Designing a helical minibinder against a DUF424 family protein

The target, a DUF424 family protein from Thermoprotei (possibly a single domain of it): MYAYVKKYYEGGDVVVLAVCDEEVLGKVLREGEVVLDISKEFFNGFKTHVDDIPYLLEGAVSAVLVGDNVVRKAIEAGYIHPEAVLTVCNVPYAYFVKI

The starting binder, 80 residues long: NKLKAKKKAYKKILKYLKKRLLKLVKKMKNKKELEKMVNKLFDKMIKAIEEAKSEKTLNAFGKLFISILKDLIEIVAKNQ

Predicted structure:
């Protein structure tokens, strides 16, 4: 299972990490007042296996995580509390901010 | 310059969204603690915006932080 990842740097630090499941890239999901734009410009940097996501999050200051597989990996690794997971069109997503 | 102007624009948007969120939070039972958490989160967002050195990084912060505050507004509004 694969994910798209884009890294945003400030100096040598990854300050924003945008991660989404392969199958959701490029979608705009709308439910009520919530709009989740999974744009290629924001999420498409490189493709990697979802098993890499916990390691990428270790080095990131903040992230947005979209999709069943990406969110599951982040929960399993302890970065996202299950109660903090949001949904739009049955797609789970979450924000991570290391403060 | 263009970077400075974009920082000002993002900060203005984030300030607006924070004010909307605080209005909703003030109606809640534990408002004092929640206001403290919102202000603390907002201050960190502003610091990140101010410290950004590239347009690409600034836009990434802007998109992320606007999304977070908008989603928090919706969550709190639904629980009213």
């Amino acid at each position: 299972m694969y994910a798209y990842v884009k890294k945003y740097y400030e100096g040598g630090d990854v300050v924003v990490l945008a991660v989404c499941d392969e199958e959701v890239l490029g979608k705009v999901l709308r439910e009520g007042e919530v709009v989740l734009d999974i744009s290629k410009e924001f999420f498409n940097g490189f493709k990697t296996h979802v098993d890499d996501i916990p390691y990428l999050l270790e080095g990131a200051v903040s992230a947005v995580l979209v999709g069943d597989n990406v969110v599951r990996k982040a929960i399993e690794a302890g970065y996202i509390h299950p109660e903090a997971v949001l949904t739009v069109c049955n797609v789970p997503y979450a924000y991570f901010v290391k403060i | 310059n263009k970077l400075k102007a974009k920082k000002k624009a993002y900060k203005k948007i984030l300030k607006y969204l924070k004010k909307r969120l605080l209005k909703l939070v003030k109606k809640m039972k534990n408002k004092k603690e929640l206001e403290k958490m919102v202000n603390k989160l907002f201050d960190k967002m502003i610091k990140a915006i101010e410290e950004a050195k590239s347009e690409k990084t600034l836009n990434a912060f802007g998109k992320l932080f606007i999304s977070i505050l908008k989603d928090l507004i919706e969550i709190v509004a639904k629980n009213q």

The site lies mostly on the target's strands. It offers nonpolar side chains, including Val15, Val16, Val64 and Leu86, and the rings of Tyr8, Tyr93 and Tyr95, along with the charged Lys6, Glu10 and Glu33. The binder meets it mainly with helix 3, assisted by helix 2 and the loop between them.

All structures here are computed, and all effects on binding are predicted from those models, not measured. Each mutant changes the binder and is compared with the current lead, the best design up to that point.

1. Binder Ser67, in helix 3, rests against target Tyr95. What does p.Ser67Ile do by offering that ring a larger, nonpolar neighbour? Result: The change is expected to hurt, and the starting design remains the current lead. The mutant cannot be placed reliably on the target, so the reason is a guess: there may be too little room for a branched side chain.

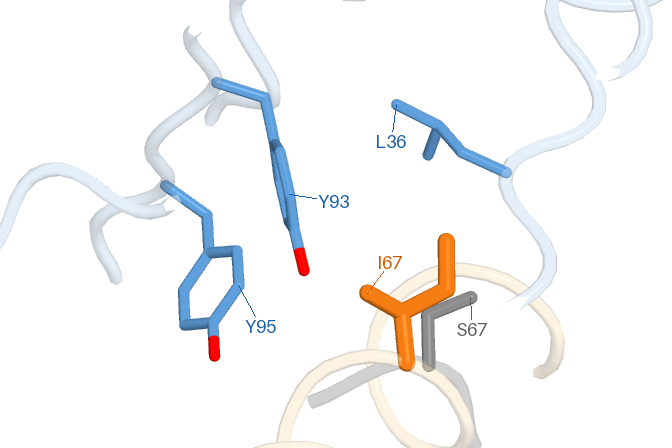
Close-up of p.Ser67Ile, with the old side chain in gray, the new one in orange, and target Leu36, Tyr93 and Tyr95 in blue. Each close-up shows one of several predicted models, with close polar atoms joined by dashes; a bond that most other predictions lack is treated as absent in the text.

2. One turn along, binder Asp71 touches target Leu86, Tyr93 and Tyr95, and hydrogen-bonds to both tyrosines. How does p.Asp71Trp fare among them? Result: It is expected to hurt badly and is dropped. No dependable binding arrangement emerges. Tryptophan is far bigger than aspartate, and its bulk may keep the helix from settling against the strands.

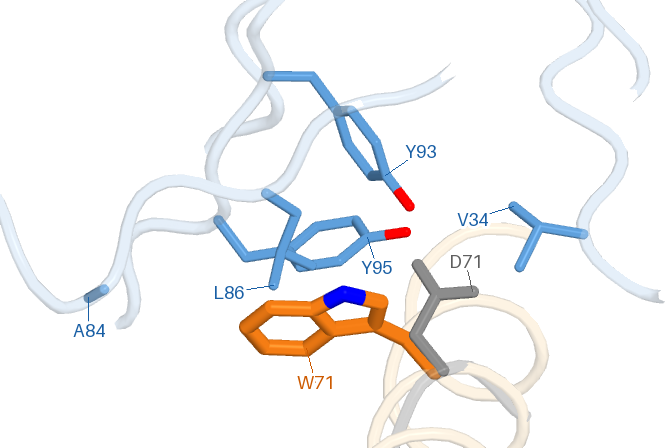
The p.Asp71Trp mutant laid onto the earlier design's pose, near target Leu86, Tyr93 and Tyr95.

3. Binder Glu51, in helix 2, only grazes target Glu10. What happens when p.Glu51Tyr exchanges its acid group for an aromatic ring? Result: Predicted binding is hurt severely, so Glu51 stays. The mutant's position on the target is uncertain, and so faint an original contact does not explain so large an effect.

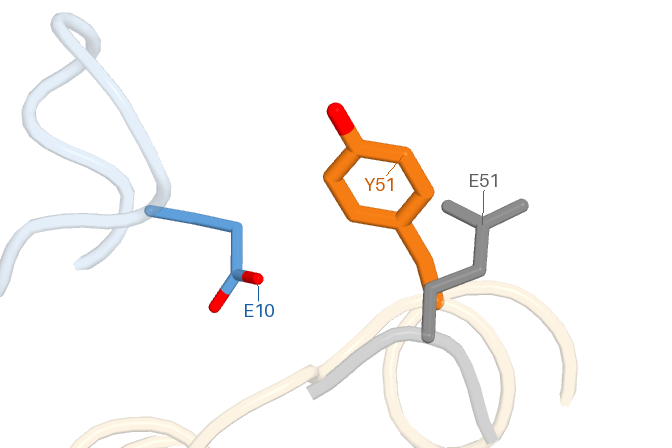
The p.Glu51Tyr change beside target Glu10.

4. Binder Ala52, in the loop, brushes target Glu10, while binder Glu74, in helix 3, lies against the similarly charged target Glu33. What should we expect from p.Ala52Tyr + p.Glu74Asn? Result: Together they are expected to hurt a great deal, and neither is kept. There is no trustworthy model of the complex. Any relief of charge repulsion seems to be outweighed, but we cannot say which change is responsible.

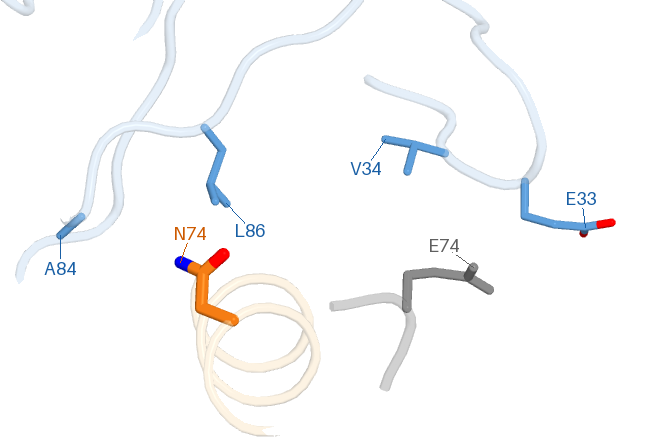
The p.Glu74Asn change, with the mutant laid onto the earlier design's pose, near target Glu33, Val34 and Leu86.

5. Binder Phe61, in helix 3, covers target Val15 and Val16. How do those valines respond to p.Phe61Ile, which is nonpolar but has no ring? Result: The swap is expected to hurt, and the current lead keeps phenylalanine. The new contacts cannot be read with confidence. Plausibly, the shorter, branched isoleucine cannot span both valines as a broad ring does.

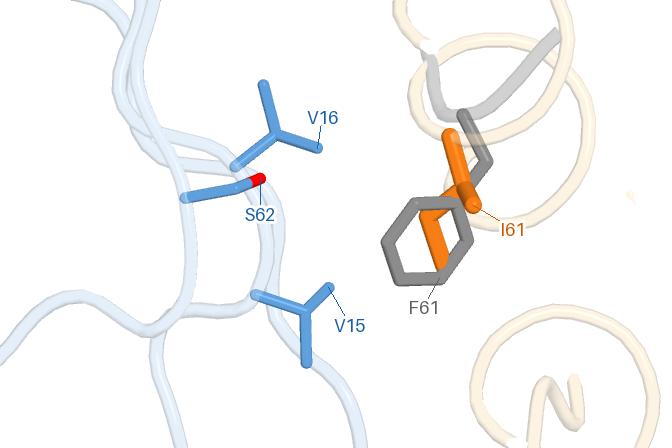
The p.Phe61Ile change with target Val15, Val16 and Ser62.

6. Binder Lys56, in helix 3, leans on target Tyr8 and sits near another positive charge, target Lys6. What follows from p.Lys56Gly? Result: This mutant is expected to hurt binding greatly and is set aside. It finds no convincing orientation on the target. Glycine removes the like charge, but it also leaves no side chain for the tyrosine and tends to loosen helices, either of which could account for the loss.

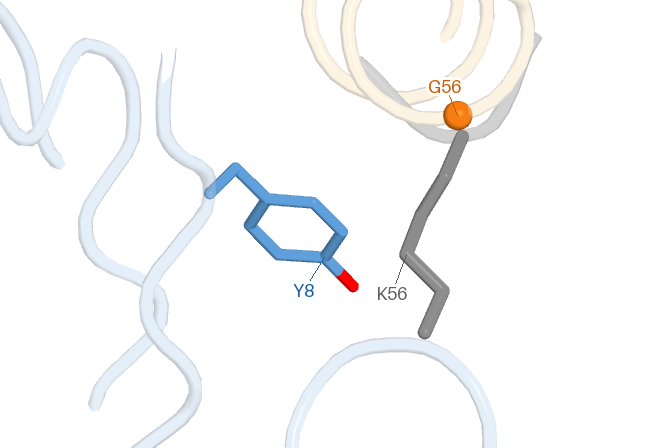
The p.Lys56Gly change next to target Tyr8.

7. In helix 3, binder Ala60 nestles against target Tyr8 and Val16, and binder Asp71 meets target Leu86, Tyr93 and Tyr95. What if both grow, through p.Ala60Val + p.Asp71Tyr? Result: The pair is expected to hurt heavily and is discarded. Its modelled placement is too doubtful to interpret. Crowding at position 71 would echo mutant 2, but the part played by the new valine is unknown.

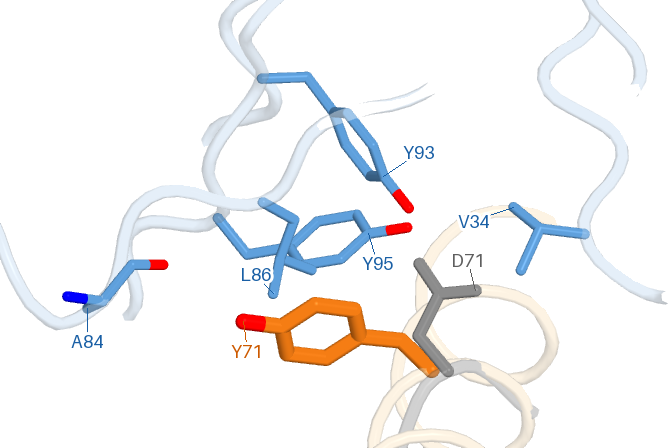
The p.Asp71Tyr change, with the mutant laid onto the earlier design's pose, among target Leu86, Tyr93 and Tyr95.

8. Binder Lys56, as we have seen, touches target Tyr8 and lies close to target Lys6. What follows from p.Lys56Glu? Result: The change is expected to help, and this mutant becomes the current lead. Glu56 forms a salt bridge with target Lys6 and still rests on target Tyr8. The likely benefit is that repulsion turns into attraction while the packing and helical preference that glycine lacks are preserved.

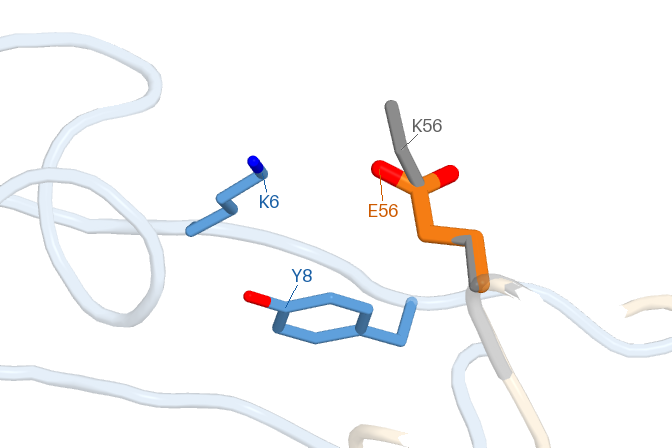
The p.Lys56Glu change with target Lys6 and Tyr8.

9. Binder Leu64, midway along the contacting face of helix 3, presses on target Val64 and Tyr95. What is the effect of shortening it with p.Leu64Ala? Result: Alanine is expected to hurt sharply, so leucine stays. No reliable complex is obtained. A lone methyl group probably leaves a gap where leucine buries nonpolar surface.

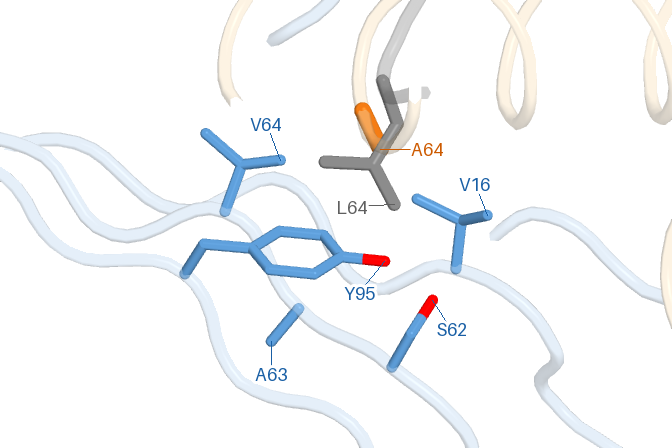
The p.Leu64Ala change facing target Val16, Ala63, Val64 and Tyr95.

10. Binder Lys53, in the loop, lies against target Glu10 and hydrogen-bonds to it through the backbone. How does the short, uncharged side chain of p.Lys53Thr compare? Result: Threonine is expected to help, and it joins Glu56 in the current lead. Thr53 keeps both interactions and adds a further hydrogen bond to target Glu10. The lysine shows no salt bridge despite its opposite charge, so a hydroxyl held near the backbone may be the better placed partner.

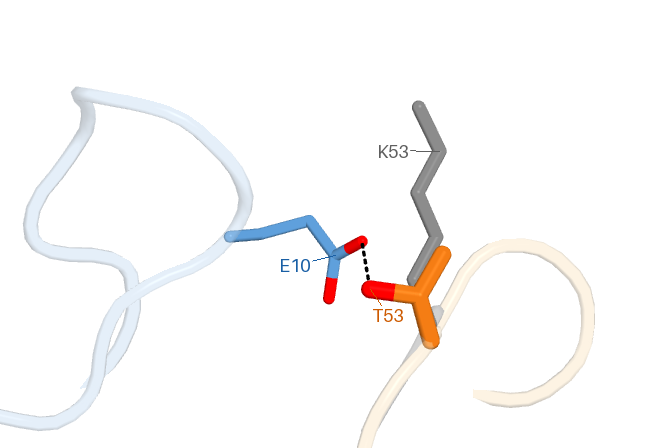
The p.Lys53Thr change alongside target Glu10.

11. Binder Glu51 has just a glancing contact with target Glu10. What comes of p.Glu51Asn, which puts a neutral amide there? Result: Little difference is expected, and the change is not adopted. Asn51 is just as marginal a contact. The negative charge appears dispensable, which suggests that the trouble in mutant 3 comes from introducing tyrosine.

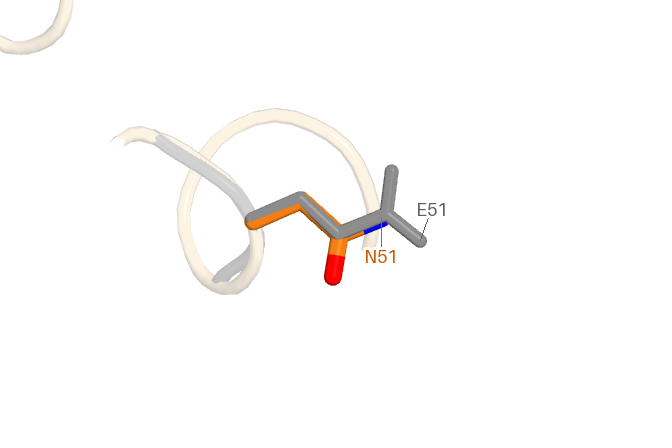
Close-up of p.Glu51Asn, with no target residue near enough to draw.

12. Binder Lys2 and Lys4, at the start of helix 1, make no lasting contact with the target. What does p.Lys2Pro + p.Lys4Gln do? Result: It is expected neither to help nor to hurt, and both lysines remain. The new residues do not engage the target either. Proline often disrupts helices, but is probably tolerated here because a helix's first turn does not need its backbone amide hydrogens for helical bonding.

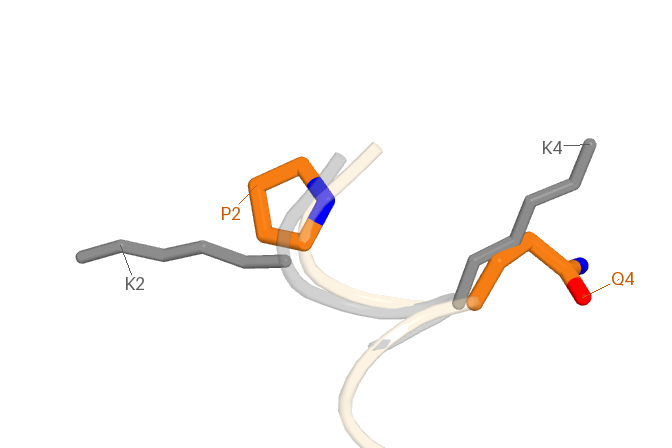
Close-up of p.Lys2Pro + p.Lys4Gln, with no target residue near enough to draw.

13. In the current lead, binder Leu64 contacts target Val16, Val64 and Tyr95. How does its isomer perform in p.Leu64Ile? Result: The change is expected to hurt a great deal and is rejected. Ile64 touches target Ala63 and Tyr95 but neither valine. Binder Phe65 also loses target Ile99, and binder Asp71 loses its packing against target Tyr93 and Tyr95. Branching next to the backbone probably alters how the helix sits. Taken with alanine, this suggests that the position needs leucine's reach and shape.

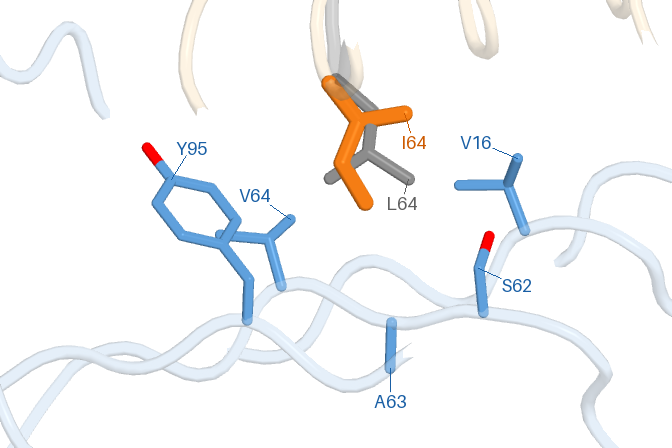
The p.Leu64Ile change facing target Val16, Ala63, Val64 and Tyr95.

14. Binder Glu50, in helix 2, has no consistent target partner, while binder Phe61 lies over target Val15 and Val16. Where does p.Glu50Asn + p.Phe61Met take us? Result: The combination is expected to hurt, leaving the current lead as it is. Asn50 stays clear of the target, and Met61 reaches both valines. Binder Ala60 and Leu64 gain contacts with target Phe42 and Ala63, respectively, while binder Asp71 and Ile75 lose packing against target Tyr93 and Leu86. A preference for a ring at position 61 would fit mutant 5 too, although this pair does not isolate it.

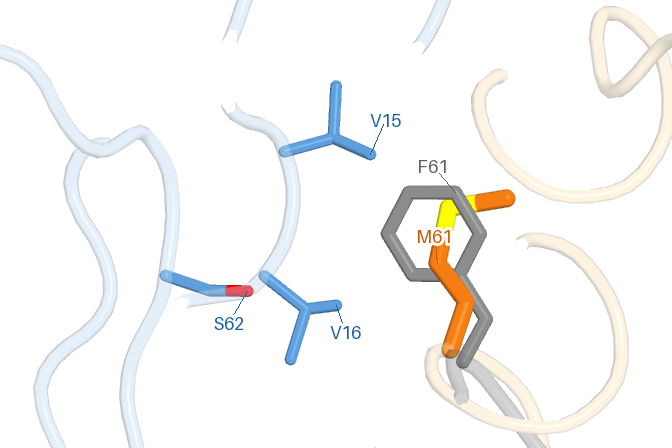
The p.Phe61Met change with target Val15, Val16 and Ser62.

15. Binder Lys63, in helix 3, lies along target Phe42 and hydrogen-bonds to target Ser39. What happens when p.Lys63Ile makes the side chain purely nonpolar? Result: Predicted binding is about the same, so lysine is retained. Ile63 keeps the phenylalanine contact without the hydrogen bond, and binder Ile75 loses touch with target Leu86. Either residue's hydrocarbon portion seems adequate against the ring.

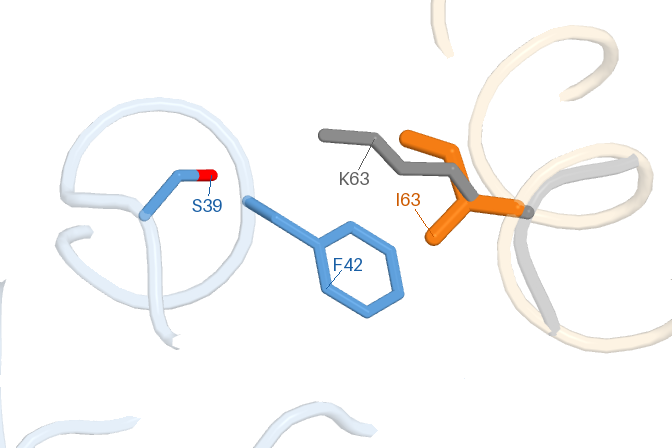
The p.Lys63Ile change near target Ser39 and Phe42.

16. Binder Asp71 still contacts target Leu86 and hydrogen-bonds to target Tyr93 and Tyr95. How does p.Asp71Trp fare now that Glu56 and Thr53 are present? Result: It is again expected to hurt, though by less than before, and is not kept. Trp71 lies against target Ala84, Leu86 and Tyr95, trading the tyrosine hydrogen bonds for one to the Ala84 backbone. Binder Leu64 picks up target Ser62 and binder Glu74 picks up target Leu86, but binder Phe65 loses target Ile99. Accommodating the large ring may shift the wider interface unfavourably.

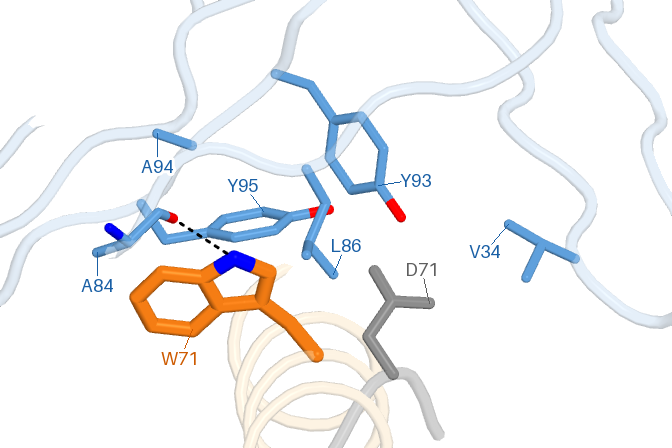
The p.Asp71Trp change among target Ala84, Leu86, Tyr93 and Tyr95.

17. Binder Ala48, in helix 2, makes no regular contact with the target, and binder Glu74 touches target Glu33. What should we expect from p.Ala48Leu + p.Glu74Leu? Result: The pair is expected to help, and both leucines enter the current lead. Leu48 reaches target Val61, while Leu74 keeps the contact with target Glu33. Binder Lys40 and Leu41 gain contacts with target Ile99 and Val97, respectively. Binder Lys44 moves its hydrogen bond from the backbone of target Ile99 to that of Lys98, and both it and binder Phe65 stop packing against Ile99. Broader helix 2 contact and the removal of an acid beside an acid are both plausible reasons, but their shares cannot be separated.

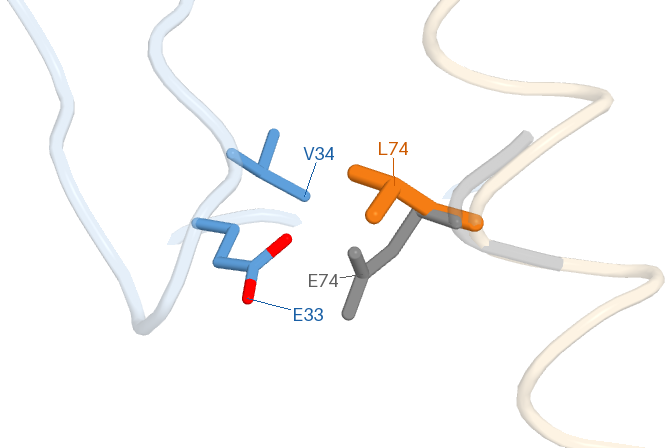
The p.Glu74Leu change beside target Glu33 and Val34.

18. Binder Asp71 now rests on target Leu86 and Tyr95, with hydrogen bonds to target Tyr93 and Tyr95. What does p.Asp71Ala do? Result: It is expected to leave binding essentially unchanged, and the current lead keeps aspartate. Ala71 only skims target Leu86 and Tyr95, and its side chain cannot form hydrogen bonds. Aspartate's bonds may do little more than repay the cost of taking a charge out of water, which points to bulk as the likelier problem with tryptophan.

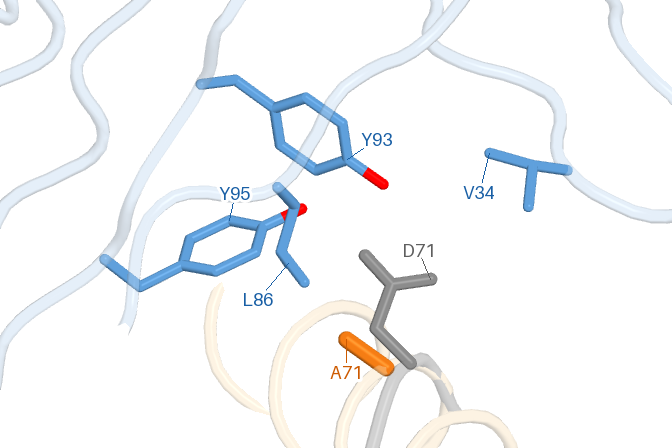
The p.Asp71Ala change with target Val34, Leu86, Tyr93 and Tyr95.

The best design overall is mutant 17, which carries p.Ala48Leu + p.Lys53Thr + p.Lys56Glu + p.Glu74Leu. Relative to the start, these changes together are expected to help binding greatly, and the interface is predicted with confidence.

Its sequence: NKLKAKKKAYKKILKYLKKRLLKLVKKMKNKKELEKMVNKLFDKMIKLIEEATSEETLNAFGKLFISILKDLILIVAKNQ

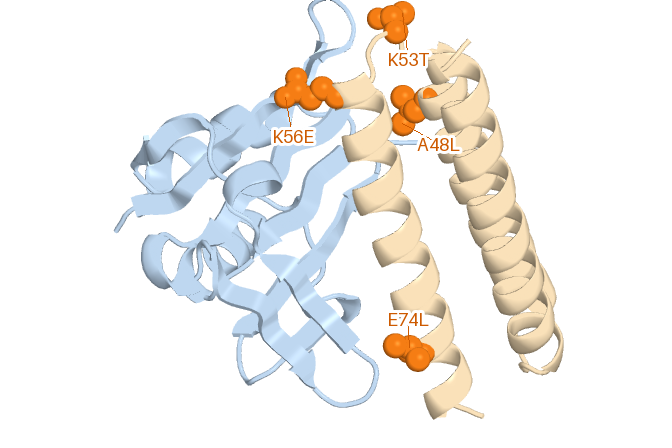
The whole final complex, with the target in pale blue, the binder in pale orange and the side chains that differ from the start as orange spheres.

So what does this target want from a binder? At the centre, the predictions favor nonpolar side chains of a particular shape: leucine at binder position 64 against target Val16, Val64 and Tyr95, and phenylalanine at 61 over target Val15 and Val16. Nearby they favor well placed polar partners, with glutamate at binder position 56 for target Lys6 and threonine at 53 for target Glu10. Leucines at binder positions 48 and 74, facing target Val61 and Glu33, are favored as a pair.

Beside target Tyr95, the predictions favor small binder residues: serine at 67, and aspartate or alanine at 71. They argue against bulk at those positions, tyrosine at 51, glycine at 56, and treating one nonpolar side chain as interchangeable with another at 61 or 64.